The starting design is a nanobody modelled against a lipoyl-binding domain-containing protein from Mesorhizobium.

Target: MLMLEVRIPKMGASTVDVDLTKWHVSVGTSVVPGQILAEVESEKTNIEIEAETAGVVAEILVDEGAVTGVGTVICRIKTE

Starting nanobody: QVQLQESGGGLVQAGGSLRLSCAASRSIDDAVLANWYRQPPGMQRELVATIWQTGAISYADSVKGRFTISRDRARNTVYLQMNSLKPEDTGVYYCNAFYVNPARRRLDDYWGQGTQVTVSS

Backbone model:
């Protein structure tokens, strides 16, 4: 059984705090590569976190509005 | 809680066919995915086939072209049609299905008790 962990990517050399501002998916949502999962925000930039593979969202680990960091697992995807 | 019950196993000669059924106590349309696994004697359980809520289907290489997974919404049942059976297909076959648990923000999975398939030479 394969689970892919989705993590907050490196956004710059000095970035430590990242806000998860919005979820675009919920548990049970089917996703395709390139589909937007979440928006995250640092003091310098906003980025959209995209699915890298097809599958279904199996678990959401971080609430909207939470402050977290680079490398934090924010959701898990059960891959096709 | 979801209950899954397999049926349709038995003894069959090589080259024969069987159809396994997995009856679900909750609508199978609510399952995000359903799987058939098998456990050959003395071996680890292995994935055989998957049907996703989207209708996407996948098979283990060892069964492609011989086995077909399907579902029947009216009967709340997932099937595994097994054709051209070989002795190496012998094992206990398990149904497994995943449903959303909103309170835990995760998928939960459920398993049947298994049904024995024995393919003789």
């Amino acid at each position: 059984m394969l689970m892919l962990e989705v993590r907050i990517p490196k956004m710059g050399a000095s970035t430590v705090d990242v806000d998860l501002t919005k979820w675009h998916v919920s548990v049970g949502t089917s996703v395709v590569p390139g589909q937007i999962l979440a928006e995250v925000e640092s003091e310098k930039t906003n980025i959209e976190i995209e699915a890298e593979t097809a599958g279904v969202v199996a678990e959401i680990l971080v609430d909207e509005g939470a402050v977290t960091g680079v490398g934090t697992v924010i959701c898990r995807i059960k891959t096709e | 809680q979801v209950q899954l019950q397999e049926s349709g196993g038995g003894l069959v000669q090589a080259g024969g066919s069987l159809r396994l059924s997995c009856a679900a106590s909750r609508s199978i349309d609510d399952a995000v995915l359903a799987n058939w696994y098998r456990q050959p004697p003395g071996m680890q359980r292995e994935l055989v086939a998957t049907i996703w809520q989207t209708g996407a289907i996948s098979y283990a290489d060892s069964v492609k072209g011989r086995f077909t997974i399907s579902r029947d919404r009216a009967r709340n049942t997932v099937y595994l049609q097994m054709n051209s059976l070989k002795p190496e297909d012998t094992g206990v076959y398990y149904c497994n299905a995943f449903y959303v648990n909103p309170a835990r923000r995760r998928l939960d999975d459920y398993w049947g008790q298994g049904t024995q398939v024995t393919v003789s030479s």

Numbering runs sequentially along each chain, with no antibody scheme. The nanobody's CDR3 loop lies along a target strand, with backbone hydrogen bonds from Leu107 to target Ala58 and from Arg105 to target Ile60. Arg105 also forms a salt bridge with target Asp63, and Arg106 rests on target Glu59. Binder Val100 and Leu107 cover target Val27.

Nearby, binder Val32 meets target Val56, while Leu33 and Phe98 lean on target Lys78. Trp52, in CDR2, spans the target's Val56 and its last residues, Lys78 to Glu80.

Every structure and binding outcome here comes from computation, not experiment. Each step applies its swaps to the running best, beginning with this design.

## Step 1: positions 32, 105 and 107

With V32D, R105K and L107G, the predicted complex weakens sharply, and no reliable pose emerges. Aspartate puts a charge where valine met target Val56, and glycine removes the side chain that covered target Val27 and Ala58. Either seems costlier than lysine, which keeps the positive charge, but the effects can't be separated.

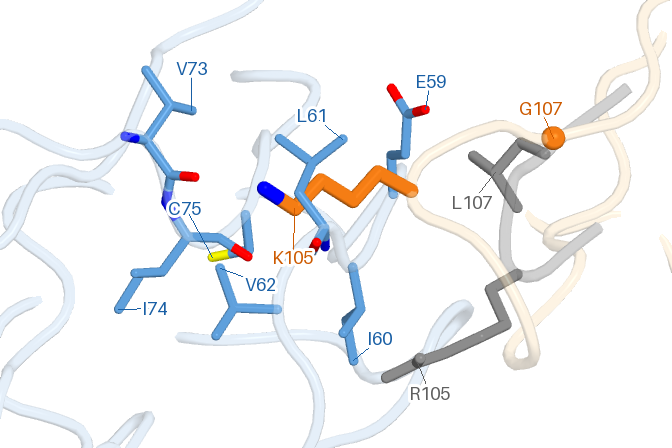
R105K and L107G laid onto the earlier pose near target Glu59 and Ile60, with old side chains gray, new ones orange and target residues blue. In every panel, a dashed line is a polar contact in that particular model; the description keeps to bonds found in a majority of the models.

## Step 2: positions 105 and 107

R105Q and L107V render the binder far less potent in the prediction, again without a dependable pose. Glutamine cannot form arginine's salt bridge with target Asp63. Valine is hydrophobic but shorter than leucine, and may fall short of target Val27.

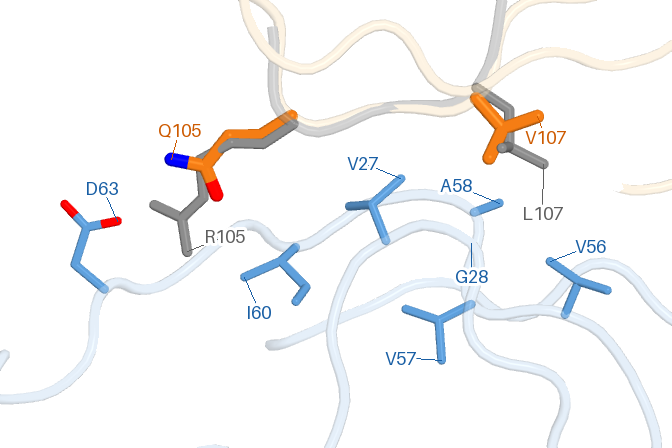
R105Q and L107V near target Val27, Ala58, Ile60 and Asp63.

## Step 3: positions 33, 98 and 106

The call on L33F, F98Y and R106K is a large predicted loss of affinity. The model cannot place the binder with confidence. Leu33 and Phe98 both touched target Lys78, so enlarging them together may crowd it. Lysine at 106 preserves the charge beside target Glu59.

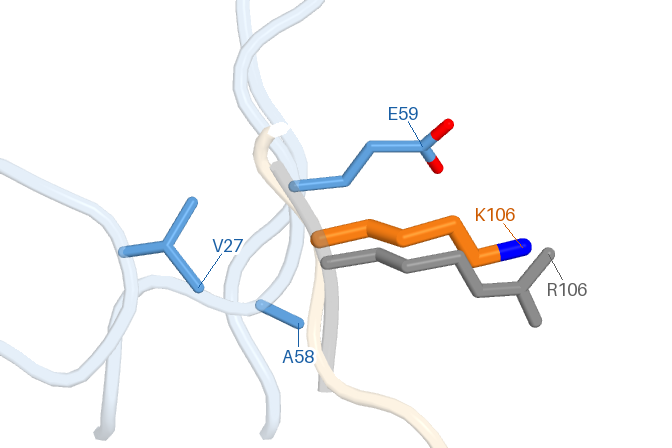
R106K near target Val27, Ala58 and Glu59.

## Step 4: positions 54, 107 and 109

Relative to the running best, T54H, L107I and D109W make a much poorer predicted binder, with no trustworthy pose. Thr54 only grazed target Ser30 and Asp109 had no stable partner, so leucine is the only firm contact replaced. Isoleucine branches closer to the backbone and may fit badly, though the two new rings could also be responsible.

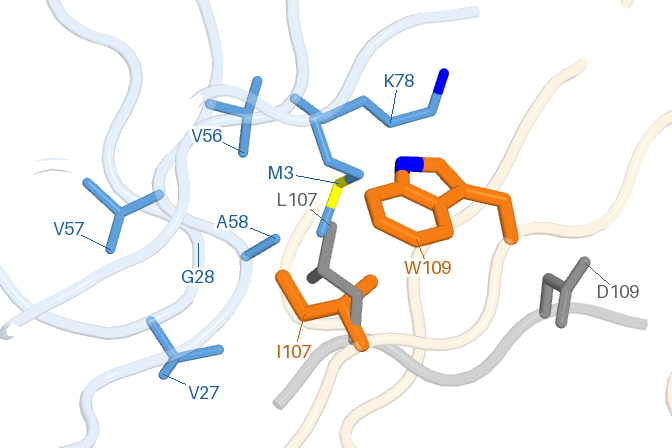
L107I and D109W near target Val27, Ala58 and Lys78.

## Step 5: positions 52, 98 and 106

Owing to W52F, F98E and R106K, the modelled complex strengthens, and this becomes the running best. Phe98 merely lay against target Lys78, whereas Glu98 answers its charge with a salt bridge, a plausible source of the gain. The smaller Phe52 gives up target Lys78 and Thr79, keeps Val56 and Glu80, and picks up Met1.

Lys106 still rests on target Glu59, so it probably wasn't the main trouble in step 3. Elsewhere, binder Leu47 reaches target Met1 and binder Ala56 reaches target Glu80, while Val100 slips off target Val27.

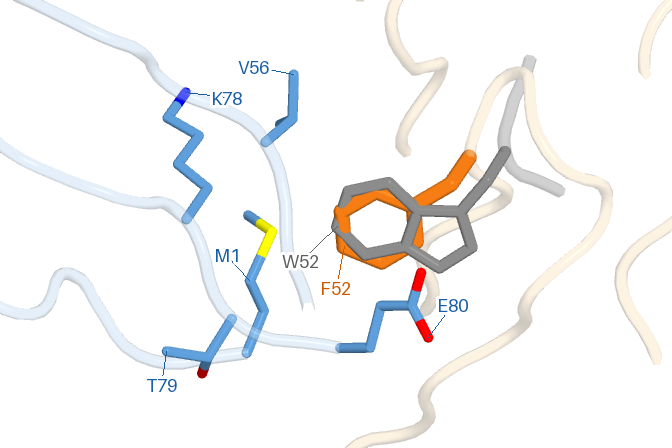
W52F among target Met1, Val56, Lys78, Thr79 and Glu80.

## Step 6: positions 33 and 105

L33I and R105N render the binder more potent in the model, and both are carried forward. Leu33 touched only target Lys78, but Ile33 also reaches Met1 and Val56, apparently fitting this hydrophobic patch better. Asn105 gives up the salt bridge to target Asp63 while keeping its backbone bond and contact with Ile60, so that bridge looks dispensable.

Binder Val100 returns to target Val27 and Glu98 settles against target Lys78, while binder Ala56 eases away from target Glu80.

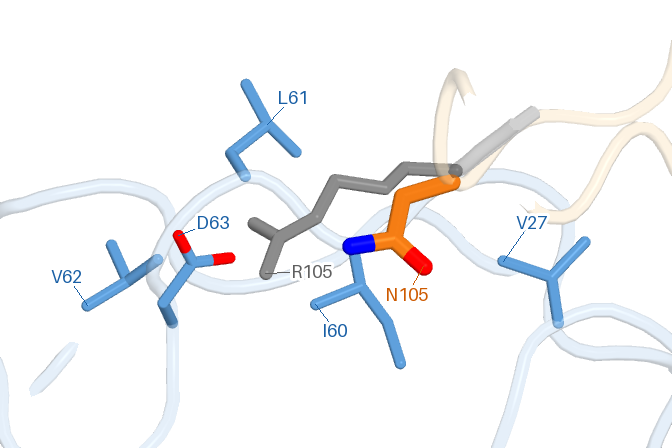
R105N near target Ile60 and Asp63.

## Step 7: positions 56 and 105

A56R and N105W rate as strongly affinity-reducing in the prediction. The contacts don't explain it well. Arg56 gains a salt bridge to target Glu80, Trp105 keeps the hold on target Ile60, and binder Tyr37 and Ser58 add hydrogen bonds to target Met1 and Glu80. The visible loss is Phe52's contact with target Glu80.

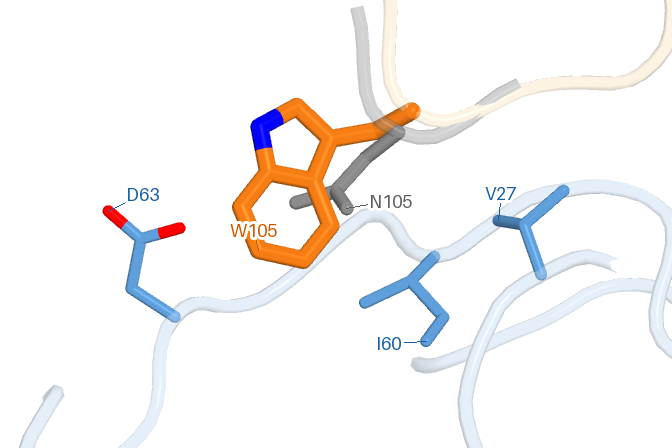
N105W near target Val27, Ile60 and Asp63.

## Step 8: positions 52, 54 and 107

Against the running best, F52L, T54P and L107D give a far poorer predicted binder that finds no convincing pose. Aspartate brings a charge to the spot where leucine covered target Val27 and Ala58, which is likely costly. The binder also loses the ring that spanned target Met1, Val56 and Glu80, and proline constrains CDR2.

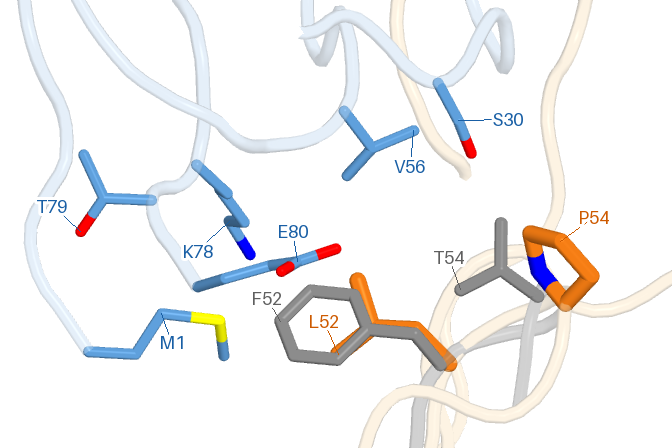
F52L and T54P laid onto the earlier pose near target Met1, Ser30, Val56 and Glu80.

## Step 9: positions 33, 35 and 105

With I33M, N35G and N105Y, the computed complex weakens greatly, although little changes among the contacts. Met33 and Tyr105 keep their predecessors' partners, Gly35 loses a faint touch on target Met1, and Phe52 lets go of target Glu80. As in step 7, a ring at 105 accompanies the drop, but glycine might also loosen the nanobody's fold.

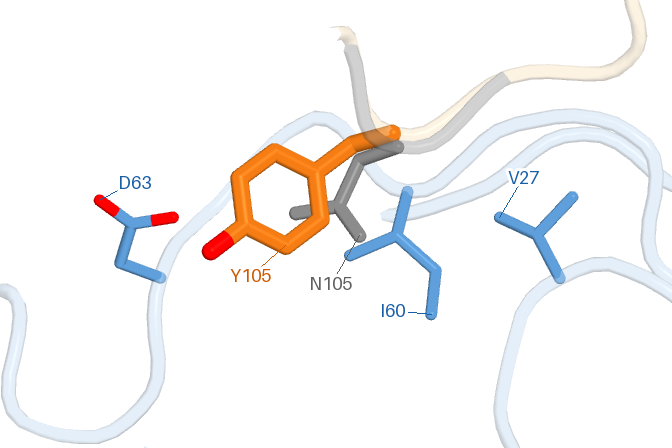
N105Y near target Val27, Ile60 and Asp63.

## Step 10: positions 34, 106 and 109

A34S, K106R and D109E render the binder more potent by prediction, making a new running best. Asp109 had no lasting contact, but glutamate is one carbon longer and forms a salt bridge with target Lys78, joining Glu98. That reach is the likeliest explanation. The restored Arg106 lies on target Glu59 as lysine did, and position 34 stays out of the interface.

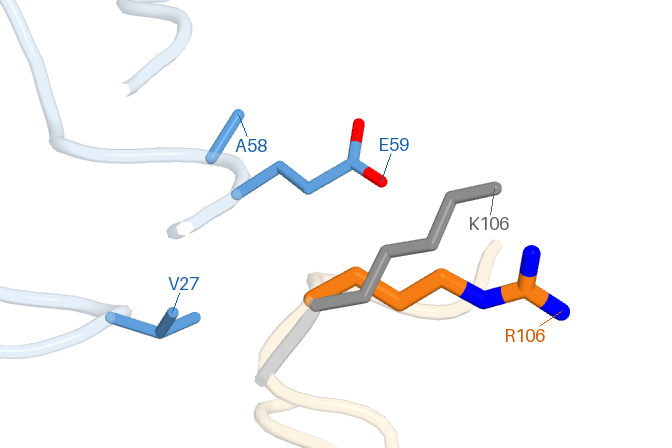
K106R near target Val27, Ala58 and Glu59.

## Step 11: positions 52, 54 and 56

F52Y, T54V and A56P come out about neutral for predicted affinity, so the running best stands. Tyr52 keeps target Met1 and Val56 and hydrogen-bonds to Glu80. Val54 makes a backbone hydrogen bond to target Ser30, and the bonds from binder Tyr37 and Ser58 reappear. Meanwhile, Pro56 makes no steady contact and Val32 leaves target Gly28 and Val56. The polar gains may simply offset the lost packing.

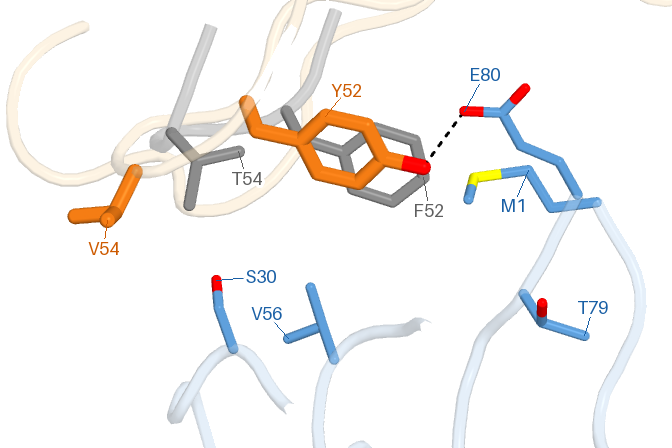
F52Y and T54V near target Met1, Ser30, Val56 and Glu80.

## Step 12: positions 32, 54 and 107

Compared with the running best, V32F, T54E and L107F make a much poorer binder in the model, which settles on no credible pose. Both phenylalanines are hydrophobic, but they may be too bulky for the places valine and leucine occupied, around target Gly28 and Val27. Glu54 could also be repelled by target Glu80.

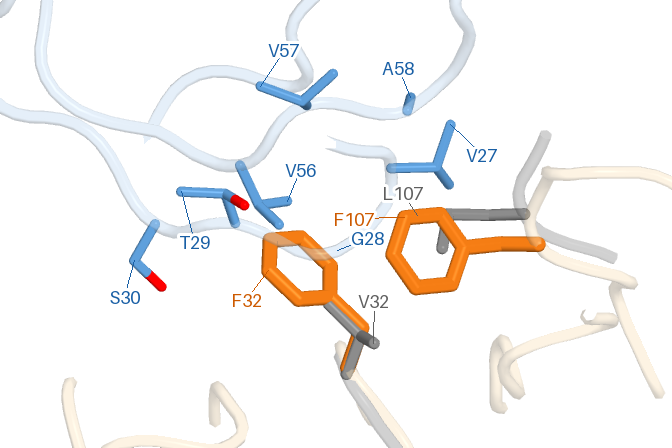
L107F and V32F laid onto the earlier pose near target Val27, Gly28, Val56 and Ala58.

## Step 13: positions 56 and 100

After A56R and V100I, the predicted complex holds about as before, and neither swap is kept. Ile100 covers target Val27 as valine did. Arg56 again bridges to target Glu80 and binder Tyr37 bonds to the backbone of target Met1, but Val32 loses target Val56. Since Arg56 is tolerated here, suspicion for step 7 shifts toward Trp105, although the surrounding sequence differs.

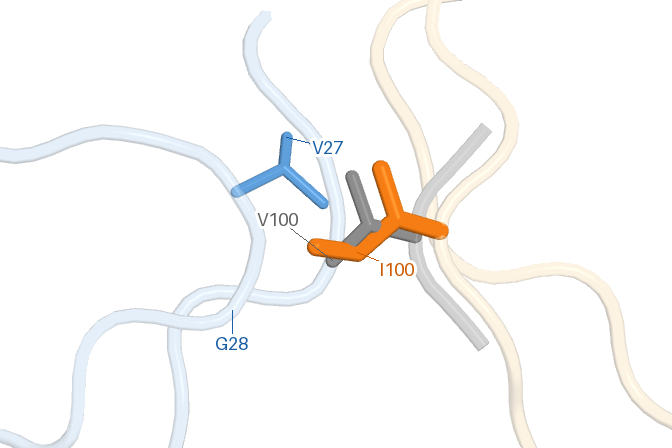
V100I near target Val27 and Gly28.

## Step 14: positions 53 and 56

Q53Y and A56H leave the binder's predicted potency roughly unchanged, and the running best stays. Gln53 only brushed target Gly28, and tyrosine finds no regular partner. His56 lies against target Glu80 and binder Thr50 gains target Met1, while Ile33 loses target Val56. Again, added contact at Glu80 brings no net gain.

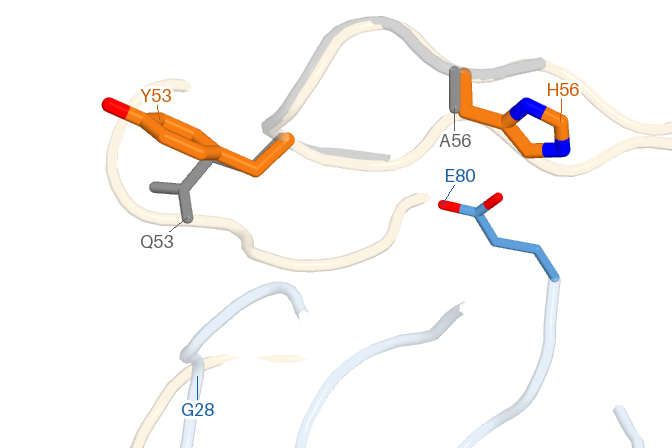
Q53Y and A56H near target Gly28 and Glu80.

## Step 15: positions 33, 52 and 54

The verdict on I33V, F52M and T54M is a steep fall in predicted affinity. The shorter Val33 keeps target Met1 but loses Val56 and Lys78. Met52 retains only target Val56, and Met54 has no consistent contact. The hydrogen bonds from binder Tyr37 and Ser58 return, but apparently cannot make up for the thinner packing.

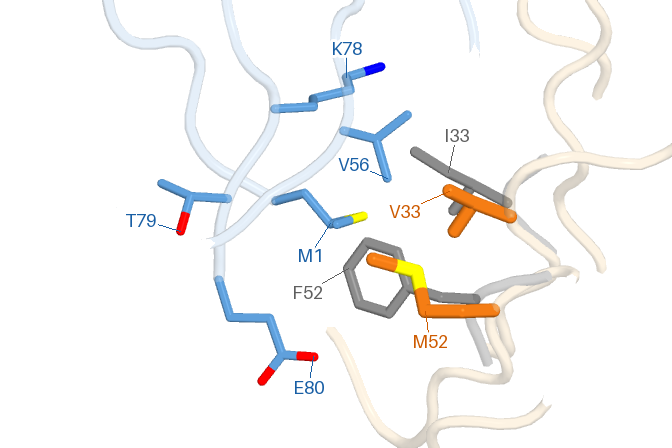
F52M and I33V near target Met1, Val56, Lys78 and Glu80.

## Step 16: positions 33 and 109

Relative to the running best, I33V and E109D make a poorer predicted binder. Each side chain loses a single carbon, and each loses target Lys78: Val33 again holds only target Met1, and Asp109 drops the salt bridge. Length seems to matter here, though the cost can't be divided between them.

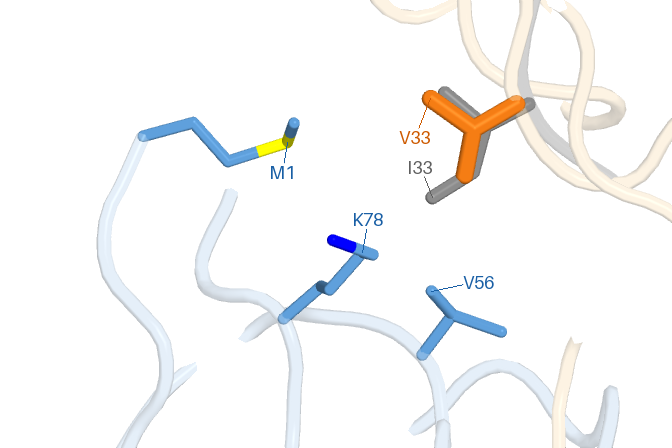
I33V near target Met1, Val56 and Lys78.

## Step 17: positions 105 and 106

Owing to N105M and R106S, the modelled complex weakens substantially. Met105 keeps the backbone bond and contact with target Ile60, but Ser106 only skims target Val27, Ala58 and Glu59. Losing a long, positive side chain beside the acidic Glu59 is a plausible cause. New contacts from Phe52 to target Thr79, and hydrogen bonds from Gln53 to target Gly28 and Ser30, do not compensate.

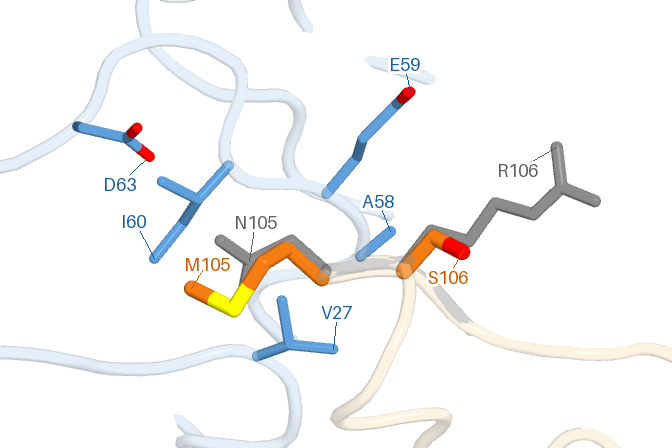
N105M and R106S near target Ala58, Glu59 and Ile60.

## What the predictions favor

The best design overall comes from step 10. It carries L33I, A34S, W52F, F98E, R105N and D109E, has a confidently modelled interface, and is predicted to bind far better than the start.

Final nanobody: QVQLQESGGGLVQAGGSLRLSCAASRSIDDAVISNWYRQPPGMQRELVATIFQTGAISYADSVKGRFTISRDRARNTVYLQMNSLKPEDTGVYYCNAEYVNPARNRLDEYWGQGTQVTVSS

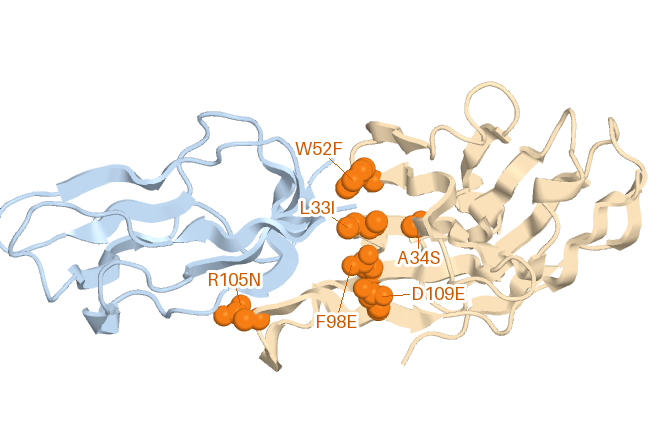
The whole final complex, with the target pale blue, the binder pale orange and side chains that differ from the start as orange spheres.

Because the swaps came in groups, these preferences are inferences. The predictions favor a CDR3 whose backbone pairs with target Ala58 and Ile60. That means leucine at 107, with valine or isoleucine at 100 sharing target Val27. Asparagine serves at 105, and arginine or lysine suits 106, beside target Glu59.

Around target Lys78, they favor glutamates at 98 and 109, long enough to form salt bridges. The patch around target Met1 and Val56 suits Val32, Ile33, framework Leu47 and phenylalanine at 52, where tyrosine also appears tolerated.

They argue against replacing Leu107, since every variant that did so lost its pose. Large hydrophobic residues at 105 and shortened side chains at 33, 106 or 109 also accompany predicted losses. Extra contacts with target Glu80 bring no clear predicted benefit, so they are a poor trade for the packing around target Val56.